The target is a DUF559 domain-containing protein.

Target sequence: MAHSNINPKTRTRAQTLRRELTKAEQEMWDLLRDFRPRGARFRRETPIGPYIADFAWLSAKIIIEVDGHSHETNDGRRHDKQRDAWLRSQGFKVLRFDNDQVLDNSDYIFITLEAAISRFLKSEGATP

Starting minibinder sequence: MAIKELDEKGKELIKKFKKSKAKRLVVEAKEGGKNFRFLIIKLKDGSYKILEILDDGFKYREIDEKNKKIIEKYLQ

A model of the two together, with the target as the first chain:
Amino acid sequence: MAHSNINPKTRTRAQTLRRELTKAEQEMWDLLRDFRPRGARFRRETPIGPYIADFAWLSAKIIIEVDGHSHETNDGRRHDKQRDAWLRSQGFKVLRFDNDQVLDNSDYIFITLEAAISRFLKSEGATP
Amino acid sequence: MAIKELDEKGKELIKKFKKSKAKRLVVEAKEGGKNFRFLIIKLKDGSYKILEILDDGFKYREIDEKNKKIIEKYLQ
């Protein structure tokens, strides 16, 4: 990989950003899978109407979204609001988390997830 | 205030947690009319980190030593 005739810093920075987005989505997936013994059934990249949810538990109508840096613009925020409004009109509860929070504060994210979905979780994890 | 023990639900959750690949578990306990909630986290070295989740559900602190000793009995 160490071909030096291309700007390696620029390529490395772009690769780092992609890896961090992938890491945040992977970290969220790992957090959500910790609830599987308690009956949670989240799926990744789930089509719902015109949108693809990052994570969805369809029977509970719960959607989890991990935001990238594009959501920090006014246009990105308007797109998120329109998407969230439509999903909520279909009966979904949409929980949205910042990329940096997921990576840097995953214990807090887990507690937040548990509180938000607890009424749908089985107390003993009766479903294997 | 310290809990005395976990109920059977909490004991069973910890038992299943220890055998699972899950990294985190929240357990609840009641003592003296107060609900306690603890976050148990598996660490890479095989030990556990235990936090108390505060009443508002958005803050946490390290578990006090009395509660820690009780929870640790179930993690052995």

All structures and outcomes here are computed predictions about the interface, and none is measured.

The first variant combines K23R and R24E in the binder. Both original residues hydrogen-bond through their backbones to target D34, and R24, on the first strand, also forms salt bridges with target E27 and D107, hydrogen-bonds to S106 and rests against L31 and F110. With these replacements, the predicted hold on the target loosens drastically, and no reliable bound arrangement emerges. Placing glutamate among acidic target residues is the likely problem, although K23R may contribute.

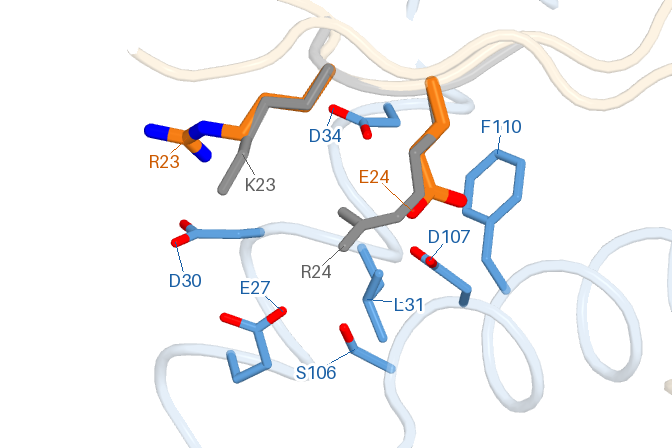
R24E and K23R laid onto the starting pose near target E27, D34 and D107, with old side chains gray, new ones orange and target residues blue. The close-ups each come from a single predicted structure, whose polar contacts are dashed; some don't hold up in repeat predictions, and the text doesn't count them.

L51H changes a third-strand leucine that only grazes target D107. In silico, it should raise affinity substantially, and this variant becomes the template for further replacements. The histidine makes no stable target contact, but binder S20 and A22 now lie against target P37. The effect appears indirect, and the contacts at position 51 don't explain it.

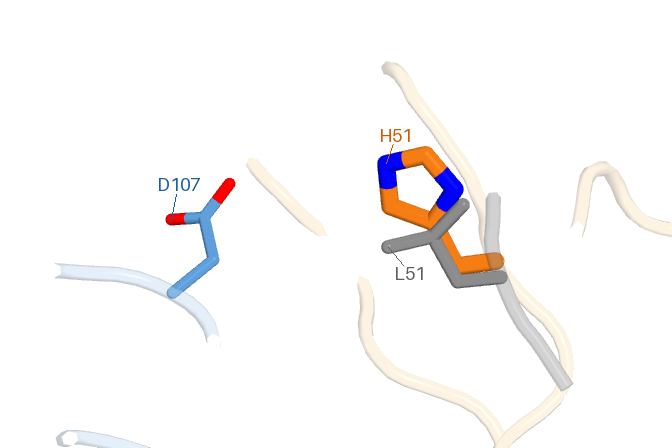
L51H beside target D107.

Next come A22R and R37T. Binder A22 sits in a loop against target D34 and P37, while binder R37, on the second strand, pairs with target E114. This variant is predicted to be strongly affinity-lowering and has no dependable docked position. Arginine may be too large for the alanine's site, but that cannot be separated from removing the salt bridge.

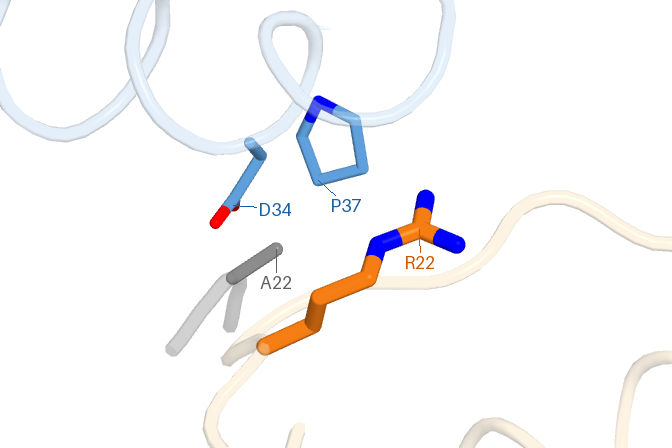
A22R with target D34 and P37.

I41V and Y60N alter two strands: binder I41 brushes target D107, and Y60 lies across target D107, Y108 and I111. Under these replacements, modelled binding is much worse. V41 keeps the faint contact, but N60 has no steady partner, the binder shifts, and its F58 leaves target Y108. Losing the aromatic ring seems a likelier cause than trimming the isoleucine.

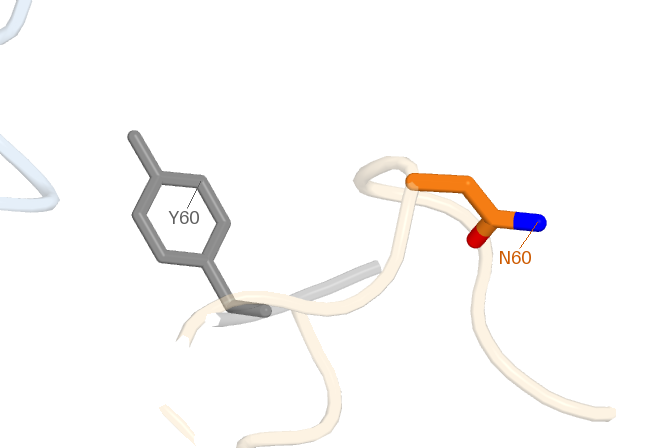
Y60N, with the previous binder laid onto the variant's pose.

K16D and A22H involve a first-helix lysine with a glancing contact to target P37 and the loop alanine that meets target D34 and P37. The computed binding call is a large loss, with no trustworthy placement of the binder. A second bulky residue at position 22 again suggests crowding, though the charge reversal at 16 could also matter.

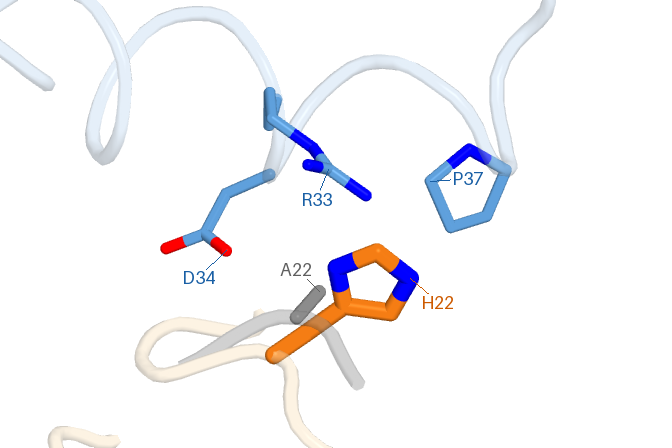
A22H near target R33, D34 and P37.

L39A shortens a second-strand leucine nestled against target D107, F110 and I111. For this variant, the interface is expected to bind far worse, and no convincing complex forms. Since the replacement comes alone, the result belongs to position 39. Alanine probably cannot reach far enough to cover the hydrophobic face of the target helix.

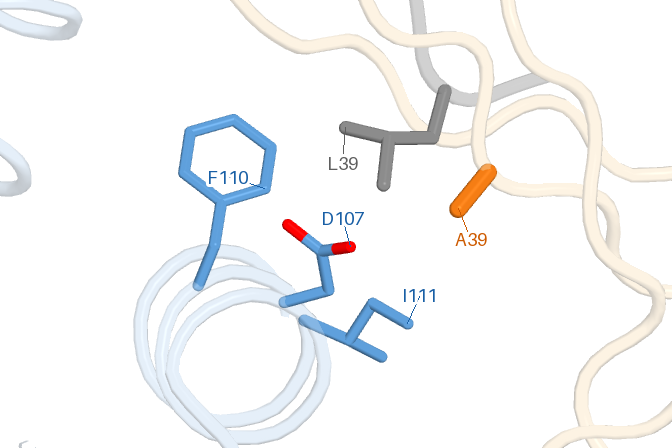
L39A facing target D107, F110 and I111.

K16I and L25F change two binder residues with only marginal contacts, K16 to target P37 and L25 to target R38 and F110. With this pair, the predicted hold tightens, and both enter the template. I16 packs against target P37 and E124, and F25 against target R38. Binder K9 and L13 also pick up target S123, and binder K49 forms a salt bridge with target D107. Better nonpolar packing along the target's loops is a plausible reason, though neither replacement can be credited alone.

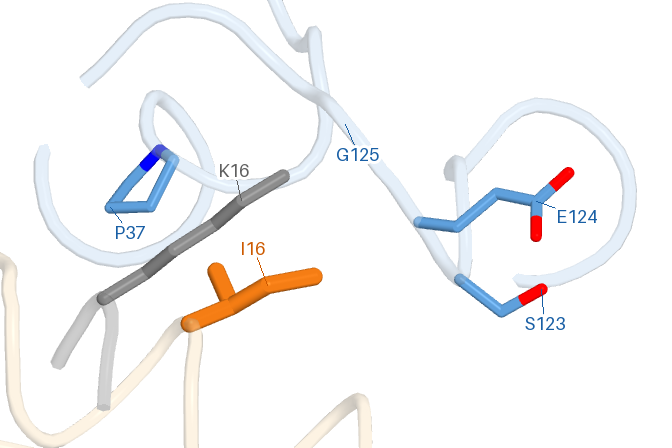
K16I with target P37, S123 and E124.

K23Y and R24N replace the two binder residues whose backbones bond to target D34. In the current template, R24 also pairs with target E27 and D34 and leans on L31 and F110. In silico, these replacements should lower affinity sharply, and the binder's position becomes uncertain. Asparagine lacks arginine's charge and reach, which could account for this, although the tyrosine's share is unknown.

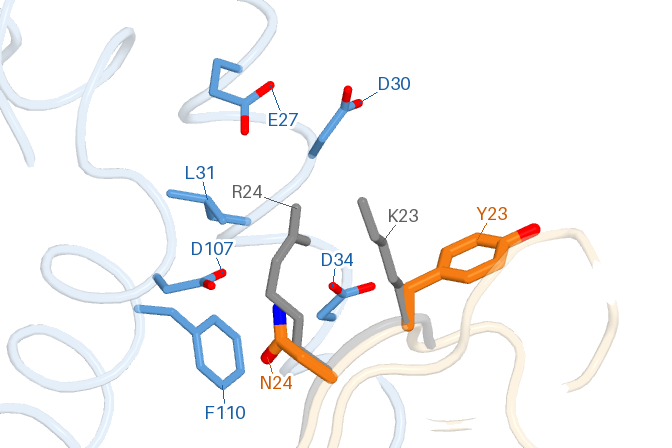
R24N and K23Y laid onto the template's pose near target E27, L31, D34 and F110.

R24Y changes the same arginine alone, with its salt bridges to target E27 and D34 and its packing against L31 and F110. The variant is predicted to be severely affinity-lowering, leaving no well-defined complex. Changing position 24 is therefore enough by itself. A large ring apparently cannot substitute for a flexible, positively charged side chain at this acidic patch.

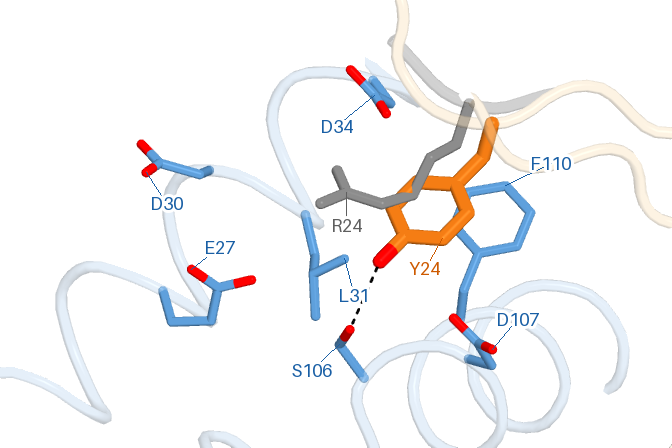
R24Y among target E27, L31, D34, D107 and F110.

E12N and I41S affect a first-helix glutamate that contacts target E124 and the isoleucine that skims target D107. Under these replacements, predicted binding is essentially unaffected, so the template stays. N12 only brushes target S123 and E124, S41 has no lasting contact, and binder Y60 loses its packing on target Y108. Both replaced side chains seem peripheral to the interface.

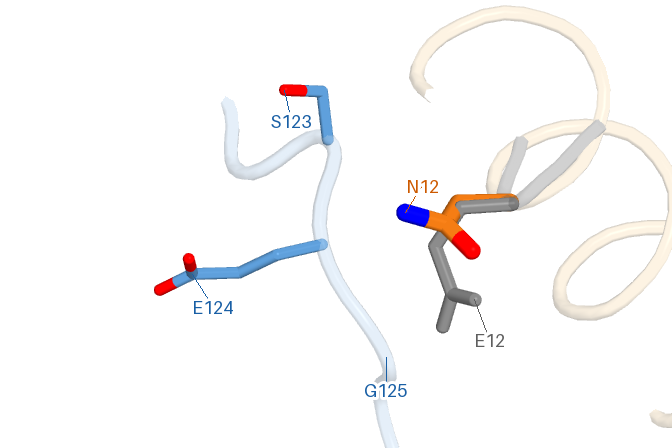
E12N beside target S123, E124 and G125.

V26Y comes with K49Y. Binder V26, on the first strand, sits against target F110 and E114, and K49 pairs with target D107. The computed binding call is a heavy loss. Y26 keeps E114 but loses F110, and Y49 finds no stable partner. Binder R37 also loses its salt bridge to target E114, and binder Y60 its packing on target Y108. Tyrosine may fit poorly in the valine's space, though both replacements could contribute.

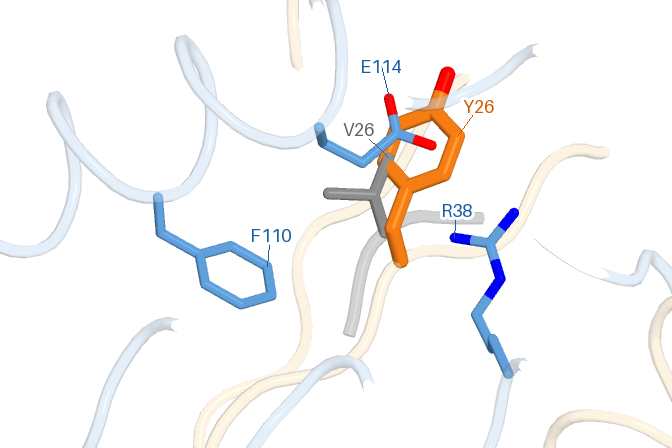
V26Y with target R38, F110 and E114.

F25L and F58S remove two binder rings, one resting on target R38 and the other, in a loop, on target Y108 and T112. For this variant, the modelled interface binds about the same, and the template is kept. L25 only grazes target R38 and F110, S58 only grazes Y108, and the salt bridge from binder K49 to target D107 disappears. Neither ring looks essential, although the thinner contacts don't explain why the result holds level.

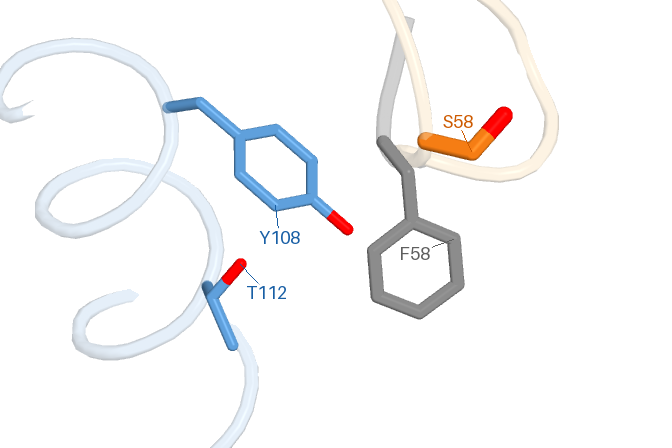
F58S near target Y108 and T112.

K9R and V26A change a first-helix lysine touching target S123 and the valine over target F110 and E114. With these replacements, the predicted hold loosens greatly. R9 still meets S123, but A26 scarcely reaches target F110 and I111. Binder R37 and K49 lose their salt bridges, and binder Y60 trades packing on target I111 for a hydrogen bond to the backbone of target Y108. Alongside the V26Y variant, this suggests that position 26 needs an intermediate size, although neither replacement is tested alone.

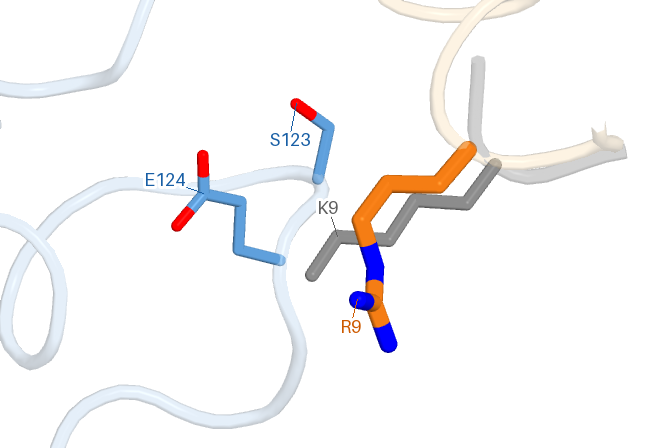
K9R beside target S123 and E124.

R24M and L39Y replace the arginine paired with target E27 and D34 and the leucine covering target D107, F110 and I111. In silico, they should lower affinity by a wide margin, and no credible binding mode remains. Methionine keeps much of the length but cannot form salt bridges, while tyrosine may overfill the leucine's site. Either could be responsible.

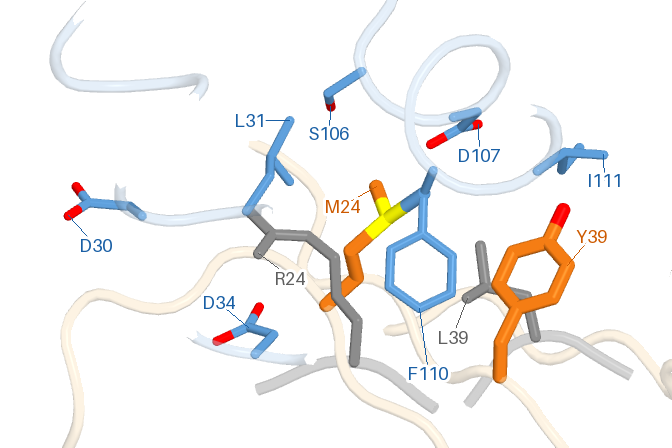
R24M and L39Y with target L31, D34, D107, F110 and I111.

F25L now comes with F58P, again replacing the rings that lie on target R38 and on target Y108 and T112. This variant is predicted to be affinity-enhancing and becomes the template. L25 makes only light contact with target R38 and F110, while P58 packs against target Y108, I111 and T112. The gain comes even though binder R37 and K49 lose their salt bridges. The F25L and F58S variant differs only at position 58, which points to proline. Its compact ring may fit the target helix closely and steady the binder's loop.

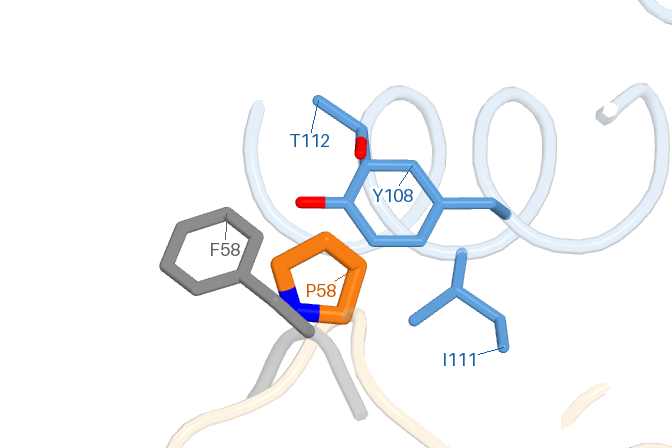
F58P with target Y108, I111 and T112.

K9R and L13F both lie in the first helix, where K9 touches target S123 and L13 touches target R38 and S123. Under this pair, computed binding is about the same, and neither is kept. R9 hydrogen-bonds to target S118 and to the backbones of S118 and L121, while F13 retains the leucine's partners. Binder L25 gains packing on target R38, but binder A22 loses target P37. The new hydrogen bonds may do little more than replace bonds to water.

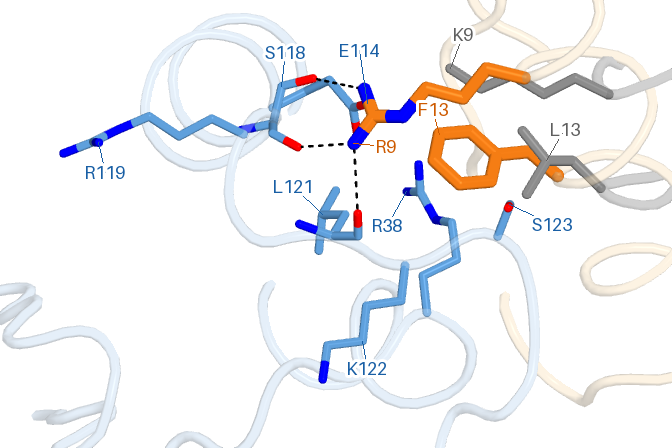
K9R and L13F near target R38, S118, L121 and S123.

The best design overall carries K16I, L51H and F58P, with position 25 back to its original leucine. It is predicted to bind far better than the starting design, and its interface is modelled with confidence.

Final sequence: MAIKELDEKGKELIKIFKKSKAKRLVVEAKEGGKNFRFLIIKLKDGSYKIHEILDDGPKYREIDEKNKKIIEKYLQ

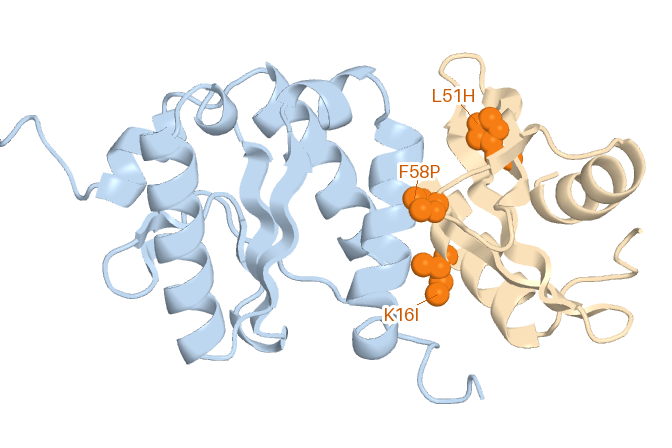
The final complex, with the target pale blue, the binder pale orange and the side chains from K16I, L51H and F58P as orange spheres.

Against this target, the predictions favor a binder that serves both an acidic patch and the hydrophobic helix face beside it. Arginine at binder position 24 links the two, pairing with target E27, D34 and D107 while lying against L31 and F110, and the backbone at binder 23 and 24 bonds to target D34. Target Y108, F110 and I111 call for well-sized, largely nonpolar partners: valine at binder 26, leucine at 39, isoleucine at 53, proline at 58 and tyrosine at 60. Around target P37, the preferred design has a small alanine at 22 and a hydrophobic isoleucine at 16. Histidine is favored over leucine at 51, apparently for indirect reasons.

The predictions argue against removing the positive charge at binder 24 or shortening L39. With less certainty, because those replacements come in pairs, they also discourage bulk at 22, a much larger or smaller residue at 26, and loss of the ring at 60. The salt bridges from binder R37 and K49 appear dispensable, and extra hydrogen bonds from position 9 bring no evident predicted benefit.